# A minibinder against a bacteriophage protein

The starting design is an 87-residue minibinder that rests its second and third helices, and the loop between them, against a bacteriophage protein.

Target sequence: MIPASEARELAGPTIRERVEALEPLIRAAAEKKQRQIILHDWWANVGYEGGAAWKEAEKILKEFGYTLEFFYEERQFVDMYAIVRW

Starting design: QSRRERLLRRLEELLEELREIIEALREYGASPELIRSAERLYRILRNVIINAIREEEPPEYAERIRRRWERTVRRYRRILEEVIRQQ

Backbone model:
């Protein structure tokens, strides 16, 4: 029987934990008088909005008053990112 | 074997192809900016696969993800071909 701590490690962070981990980035941006953060590597970025993980993250962010928007751009390079706004 | 299992297999194939493209871009001296863009996409696709395993996404959403990533990897394959031709 594996320890609960090992099972927790295998499962990884919850969606709520990952959303709440954005707080330092949000705080830093707000201290610089910004109204948004841009996320290129965020795990909830599934390359297409509308997945279960994205919808749950969006719901949690709305509880705190934030909006979440996905962008897909295909110019010279392909770029996929999320913007959290307040 | 289910439609979901075929999706995951296909996404994993695309992830490996993207890894190979990145290695070739480095070998042929592609710009650091191009390499970084491809590496970012590699990390995103890995997250897509992890989330698809965890969340059991609906088939129609899964198919849209597959099509987008097919197109994206194909685009970087063409970019690599251009870099090689310029050698």
């Amino acid at each position: 029987m594996i320890p609960a701590s090992e099972a927790r490690e295998l499962a990884g962070p919850t969606i709520r934990e990952r959303v709440e981990a954005l707080e330092p980035l949000i705080r830093a941006a707000a201290e610089k008088k910004q109204r948004q953060i841009i996320l290129h590597d965020w795990w909830a970025n599934v390359g297409y909005e509308g997945g279960a993980a994205w919808k749950e993250a969006e719901k949690i962010l709305k509880e705190f008053g934030y909006t979440l928007e996905f962008f897909y751009e295909e110019r010279q390079f392909v770029d996929m990112y999320a913007i959290v706004r307040w | 074997q289910s439609r979901r299992e075929r999706l995951l297999r296909r996404l994993e194939e695309l992830l490996e192809e993207l890894r190979e493209i990145i290695e070739a871009l480095r070998e042929y001296g592609a710009s650091p900016e191009l390499i970084r863009s491809a590496e970012r996409l590699y990390r995103i696709l890995r997250n897509v696969i992890i989330n698809a395993i965890r969340e059991e996404e609906p088939p129609e959403y899964a198919e849209r993800i597959r099509r987008r990533w097919e197109r994206t990897v194909r685009r970087y394959r063409r970019i690599l071909e251009e870099v090689i031709r310029q050698q």

On binder helix 2, E33, L34 and S37 gather around target F77, L41 and I44 meet target M80, and R43 forms a salt bridge with target D41. The binder's loop residue E57 hydrogen-bonds to the backbone of target A52. Helix 3 runs from target Y48 toward the strand holding target E74 and V78.

All structures and effects here come from comparing computer predictions, and none is measured. Each design applies swaps at binder positions to the working design, meaning the best one so far.

Design 1. The swap is T to R at position 72, on helix 3, where threonine rests against target V78. It is predicted to be strongly unfavorable for binding, and the starting design stays. The variant cannot be placed on the target with confidence, so there are no reliable contacts to explain the loss.

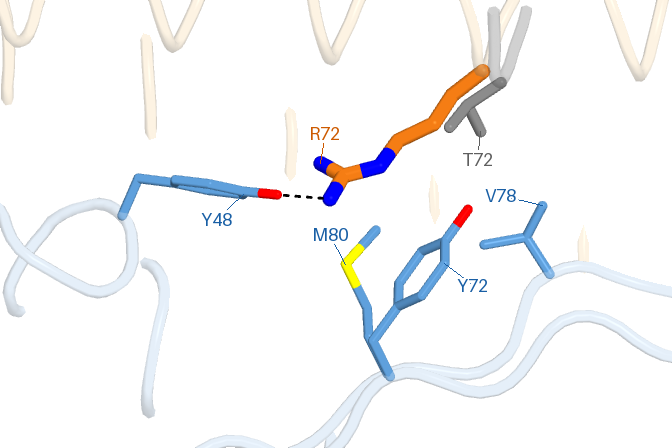
T to R at position 72 near target Y48, Y72, V78 and M80, with the old side chain gray, the new one orange and target residues blue. Only one of the repeated predictions is pictured each time, with dashes for its possible hydrogen bonds; the text follows the consensus of the predictions, so the two can differ.

Design 2. Helix 2 takes S to A at position 37 and E to Y at position 55. The serine touches target F77, while the glutamate only grazes target A52 and A53. Given these swaps, the variant is expected to surpass the working design in binding, and both are carried forward. A37 keeps its contact. Y55 lies against target I15 and A53 and hydrogen-bonds to target R18 and the P13 backbone. Binder V48 also gains target W43 and A44, though binder L41 loses its contacts. The tyrosine plausibly fills an underused patch, but neither swap is tested alone.

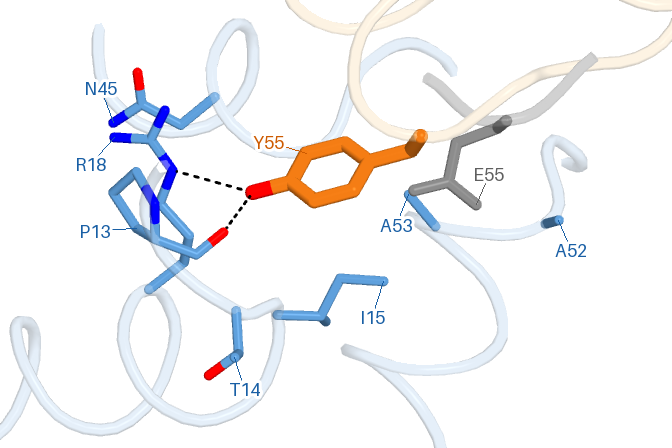
E to Y at position 55, with target P13, I15, R18 and A53.

Design 3. Helix 3 takes R to Q at position 68 and T to Y at position 72. The arginine lies against target Y48 and Y72, the threonine against target V78. If both swaps are applied, predicted binding drops sharply, so neither is kept. Both new residues hydrogen-bond to target Y48, and the new ring reaches target Y72, V78 and M80. Binder V48, however, leaves target W43 and A44, suggesting that the pair gains local contacts by unsettling helix 2.

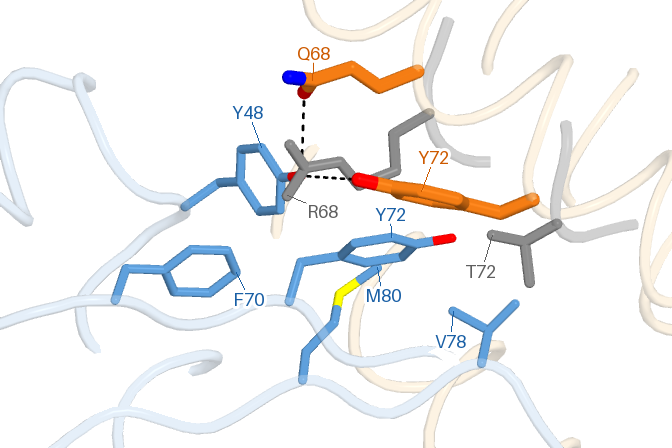
R to Q at position 68 and T to Y at position 72, with target Y48, Y72, V78 and M80.

Design 4. The swap is I to K at position 79, on helix 3, where isoleucine has no consistent contact with the target. In modelled binding this variant outperforms the working design and replaces it. The lysine hydrogen-bonds to the backbone of target Q76. Binder R40 also gains a bond to the backbone of target H40, and binder L41 regains target V78. A long side chain with a donor at its tip probably suits this edge because it can reach a carbonyl in the target's loop.

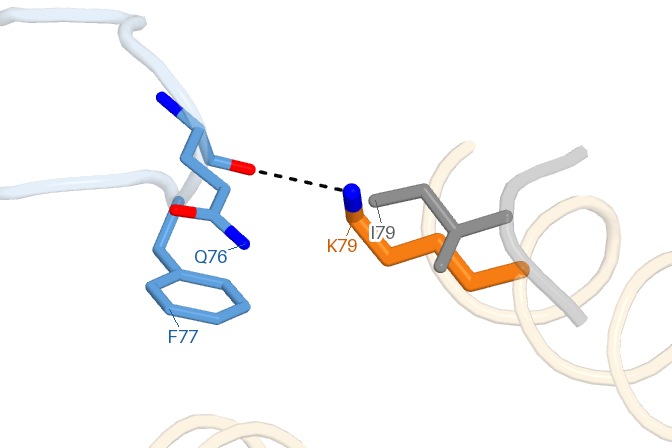
I to K at position 79, with target Q76 and F77.

Design 5. The swap is V to E at position 48, on helix 2, where valine nestles among target W43, A44 and Y48. It is computed to be very unfavorable for binding and is dropped. The glutamate touches target Y48 and bonds to its backbone, but gives up the other two partners. The likely cost is placing a charge against a largely nonpolar surface.

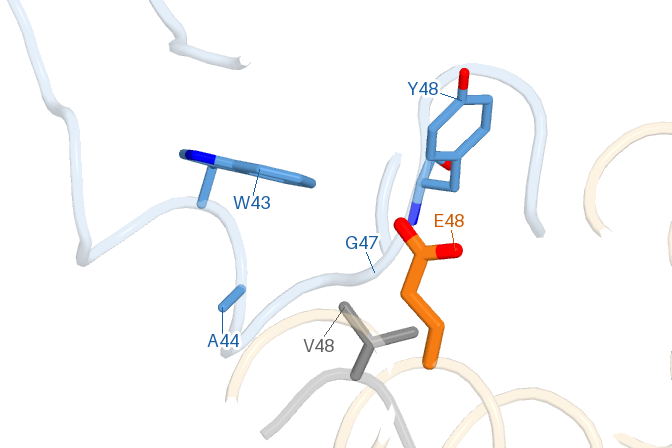
V to E at position 48, with target W43, A44, G47 and Y48.

Design 6. The swap is again T to R at position 72, whose threonine now only brushes target Y72 and V78. Given this swap, the variant is expected to roughly equal the working design in binding, and threonine stays. The arginine hydrogen-bonds to target Y48 and meets target M80, while binder L34, R68 and W69 each lose a partner, so gains and losses may cancel. Comparison with design 1 shows that a swap's effect can depend on the rest of the binder.

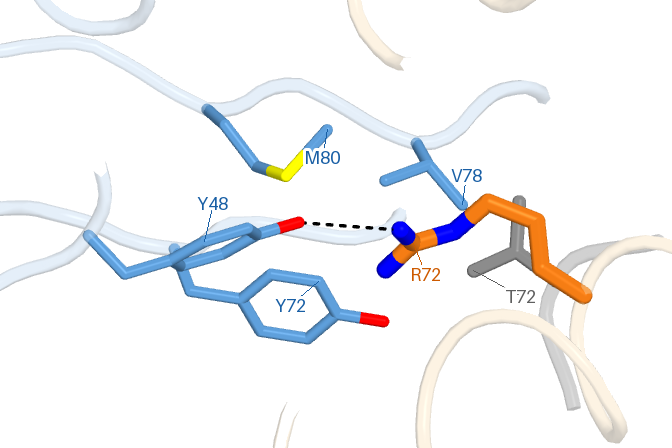
T to R at position 72, with target Y48, Y72, V78 and M80.

Design 7. The swap is L to Y at position 41, on helix 2, where leucine touches target V78. If it is applied, binding is predicted to fall steeply, so leucine remains. The tyrosine lies against target V78 and M80 and hydrogen-bonds to target D79 and the backbone of that strand, while binder Y76 loses its bond to target V78. The new bonds may not repay the cost of stripping water from the hydroxyl and fitting it against the strand.

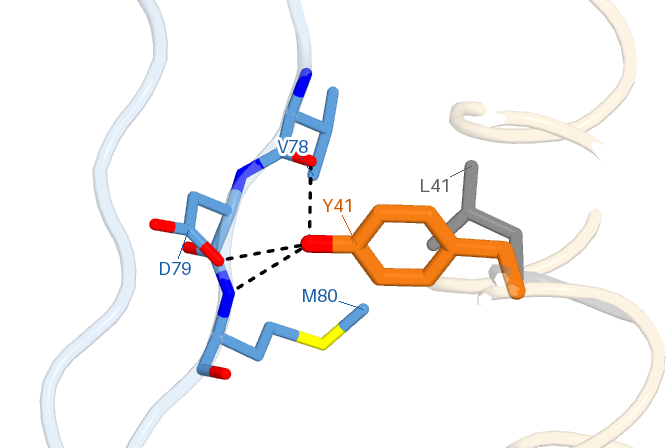
L to Y at position 41, with target V78, D79 and M80.

Design 8. The swap is V to F at position 48, replacing the valine that sits against target W43, A44 and Y48. In predicted binding the variant underperforms the working design by a wide margin and is set aside. The ring contacts target G47 and Y48 but not W43 or A44. Together with design 5, this suggests that the site needs a side chain that is small as well as nonpolar.

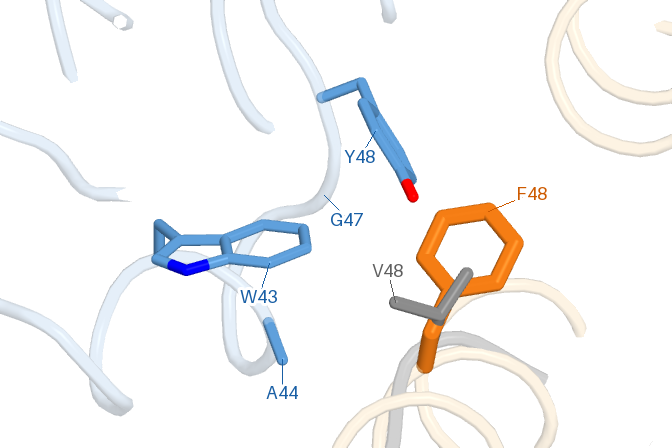
V to F at position 48, with target W43, A44, G47 and Y48.

Design 9. The swaps are A to G at position 30, in a loop with no lasting target contact, and T to R at position 72, where threonine skims target Y72 and V78. The pair is predicted to be about neutral for binding and is not kept. The glycine makes no steady contact either, and the arginine bonds to target Y48 and touches target V78. The outcome resembles design 6, so the loop swap seems to matter little.

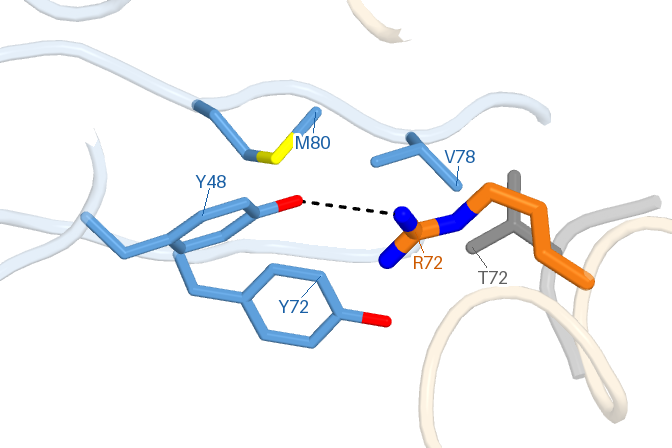
T to R at position 72, beside target Y48, Y72, V78 and M80.

Design 10. N to Q at position 47, on helix 2, accompanies T to R at position 72. The asparagine lightly touches target A44 and N45, as the threonine does target Y72 and V78. Given both swaps, the variant is expected to fall short of the working design in binding, and is dropped. The glutamine only grazes target A44. The arginine again bonds to target Y48, but binder L41 and Y76 lose their packing and backbone bond, respectively, at target V78. Since the arginine alone is neutral in design 6, the glutamine or the combination is probably responsible.

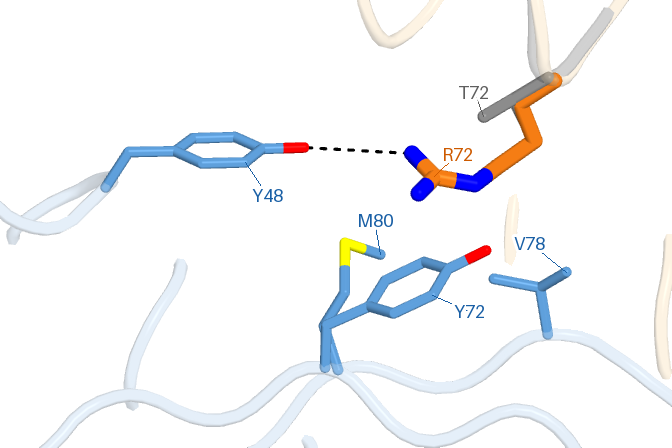
T to R at position 72, shown with target Y48, Y72, V78 and M80.

Design 11. The swap is E to D at position 57, in the loop, where glutamate lies against target G51 and A52 and hydrogen-bonds to the backbone of target A52 and A53. If it is applied, modelled binding goes down sharply, so glutamate stays. The aspartate keeps only the bond to target A52, and binder V48 loses target W43 and A44. Target A52 and A53 begin a helix, where free backbone NH groups welcome a carboxylate, and aspartate is probably too short to reach both.

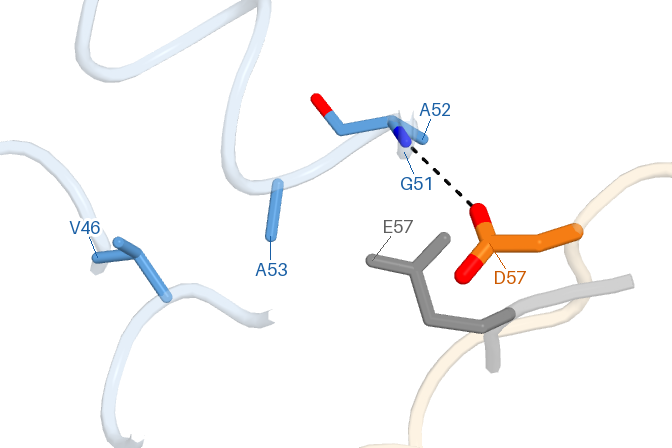
E to D at position 57, with target V46, G51, A52 and A53.

Design 12. The swap is E to M at position 57, replacing the same glutamate bonded to target A52 and A53. In computed binding the variant greatly underperforms the working design and is discarded. No trustworthy placement on the target emerges. Methionine has length but no carboxylate, so with design 11 the inference is that this position needs both.

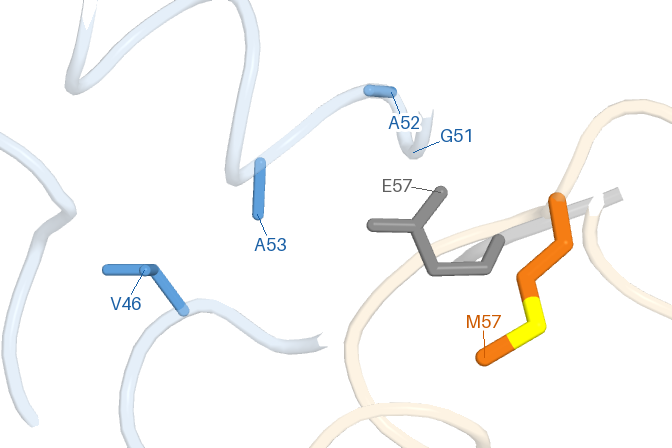
E to M at position 57, overlaid on the working design's pose, with target V46, G51, A52 and A53.

Design 13. The swap is Y to K at position 76, on helix 3, where tyrosine leans on target V78 and hydrogen-bonds to its backbone. It is predicted to be roughly neutral for binding, and tyrosine stays. The lysine just brushes target F77. Binder R75 and K79 lose bonds to the target backbone, while binder N47 gains one to target N45. The contacts do not explain why these losses cost so little.

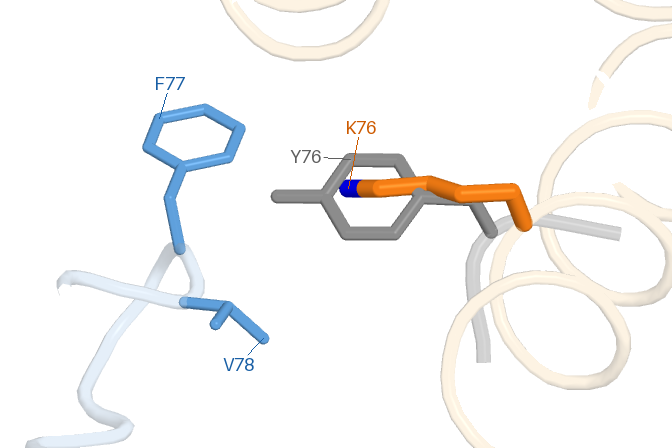
Y to K at position 76, with target F77 and V78.

Design 14. The swap is L to F at position 41, where leucine rests on target V78. Given this swap, the variant is expected to surpass the working design in binding, and takes its place. The ring settles against target M80. Binder N47 gains a hydrogen bond to target N45, and binder R75 one to the backbone of target Q76. Binder Y76 loses its bond to target V78, as in design 7, so that loss alone is unlikely to explain the earlier drop. The two designs differ only by a hydroxyl, which suggests that this spot favors a wholly nonpolar ring.

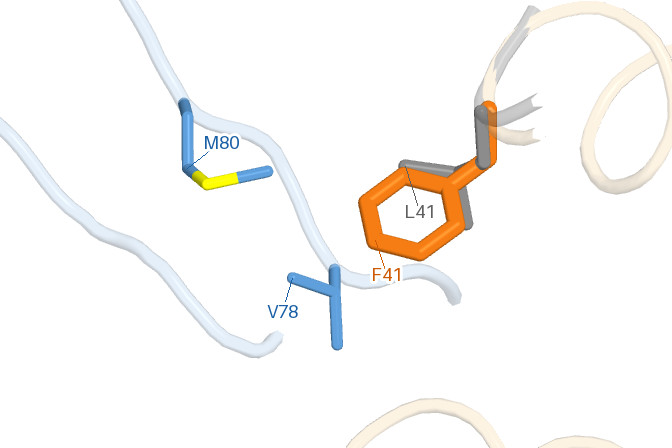
L to F at position 41, with target V78 and M80.

Design 15. The swap is L to M at position 34, on helix 2, where leucine contacts target F77. If it is applied, predicted binding stays about flat, and leucine is retained. Methionine meets the same ring, although binder R68 slips off target Y48. Either nonpolar side chain appears able to cover target F77.

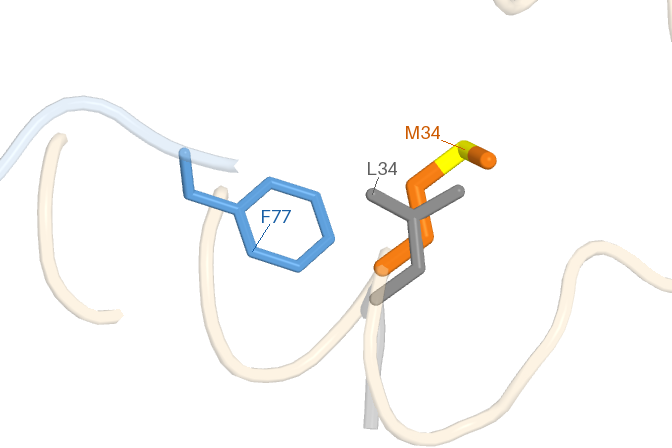
L to M at position 34, with target F77.

Design 16. The swap is Y to M at position 61, on helix 3, where tyrosine lies against target Y48 and G51 and hydrogen-bonds to the Y48 backbone. In modelled binding the variant underperforms the working design and is not kept. Methionine touches both residues but lacks the bond. Target Y48 also loses its packing with binder V48 and R68 and its bond to binder W69, though it gains a bond to R68. The binder's tyrosine may help hold this cluster together.

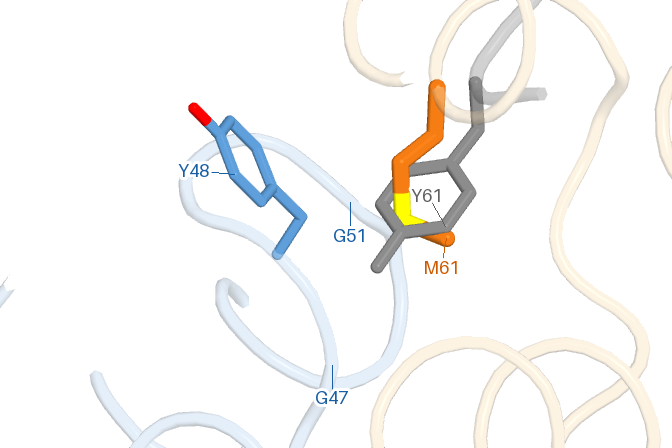
Y to M at position 61, with target G47, Y48 and G51.

Design 17. The swaps are R to E at position 54, on helix 2, and Y to F at position 61. The arginine touches target G12 and P13, close to the like charge of target R18, and the tyrosine bonds to the backbone of target Y48. The pair is predicted to be strongly unfavorable for binding and is dropped. The glutamate forms a salt bridge with target R18 but leaves G12 and P13, and binder Y55 loses its own bond to R18. The phenylalanine keeps the packing on target Y48 and G51 without the backbone bond. A cost from the missing hydroxyl would fit design 16, but the two swaps cannot be separated.

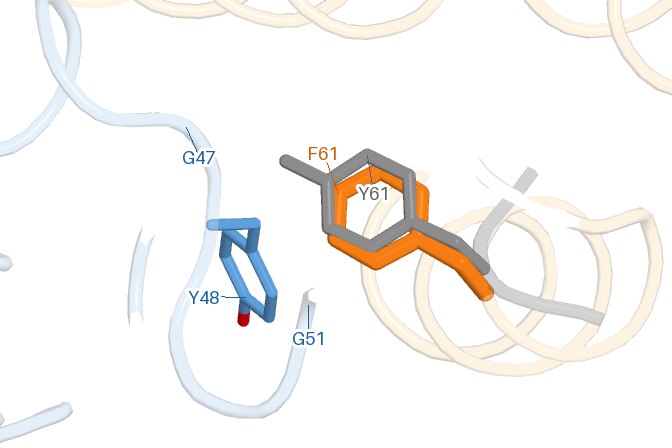
Y to F at position 61, with target G47, Y48 and G51.

The best design overall is design 14, which carries S to A at position 37, L to F at position 41, E to Y at position 55 and I to K at position 79. Its predicted binding is far better than the starting design's, and its interface is modelled with confidence.

Final design: QSRRERLLRRLEELLEELREIIEALREYGASPELIRAAERFYRILRNVIINAIRYEEPPEYAERIRRRWERTVRRYRRKLEEVIRQQ

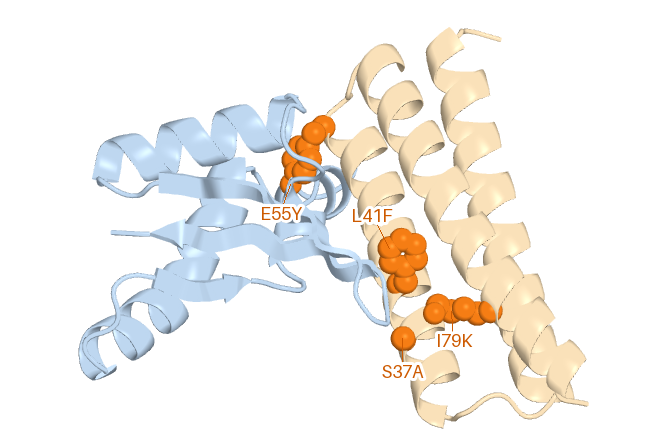
The whole final complex, with the target pale blue, the binder pale orange and side chains that differ from the start as orange spheres.

The predictions favor a binder with closely fitted nonpolar side chains at the center: a small valine at position 48 against target W43, A44 and Y48, and phenylalanine at position 41 against target M80. Around these they favor side chains that reach the target's backbone, namely glutamate at position 57 for target A52 and A53, tyrosine at position 61 for target Y48, and lysine at position 79 by the loop holding target Q76 and F77. In the final model that lysine rests on F77. Tyrosine at position 55, spanning target P13, I15, R18 and A53, is favored in company with alanine at position 37.

Positions 30, 34 and 76 tolerate the swaps tried, while no design with a larger residue at position 72 improves on threonine. The predictions argue against charge or bulk at position 48, a hydroxyl on the ring at position 41, a shorter or uncharged residue at position 57, and loss of the hydrogen-bonding tyrosine at position 61. They also give little reason to add a hydrogen bond or salt bridge at the expense of existing contacts.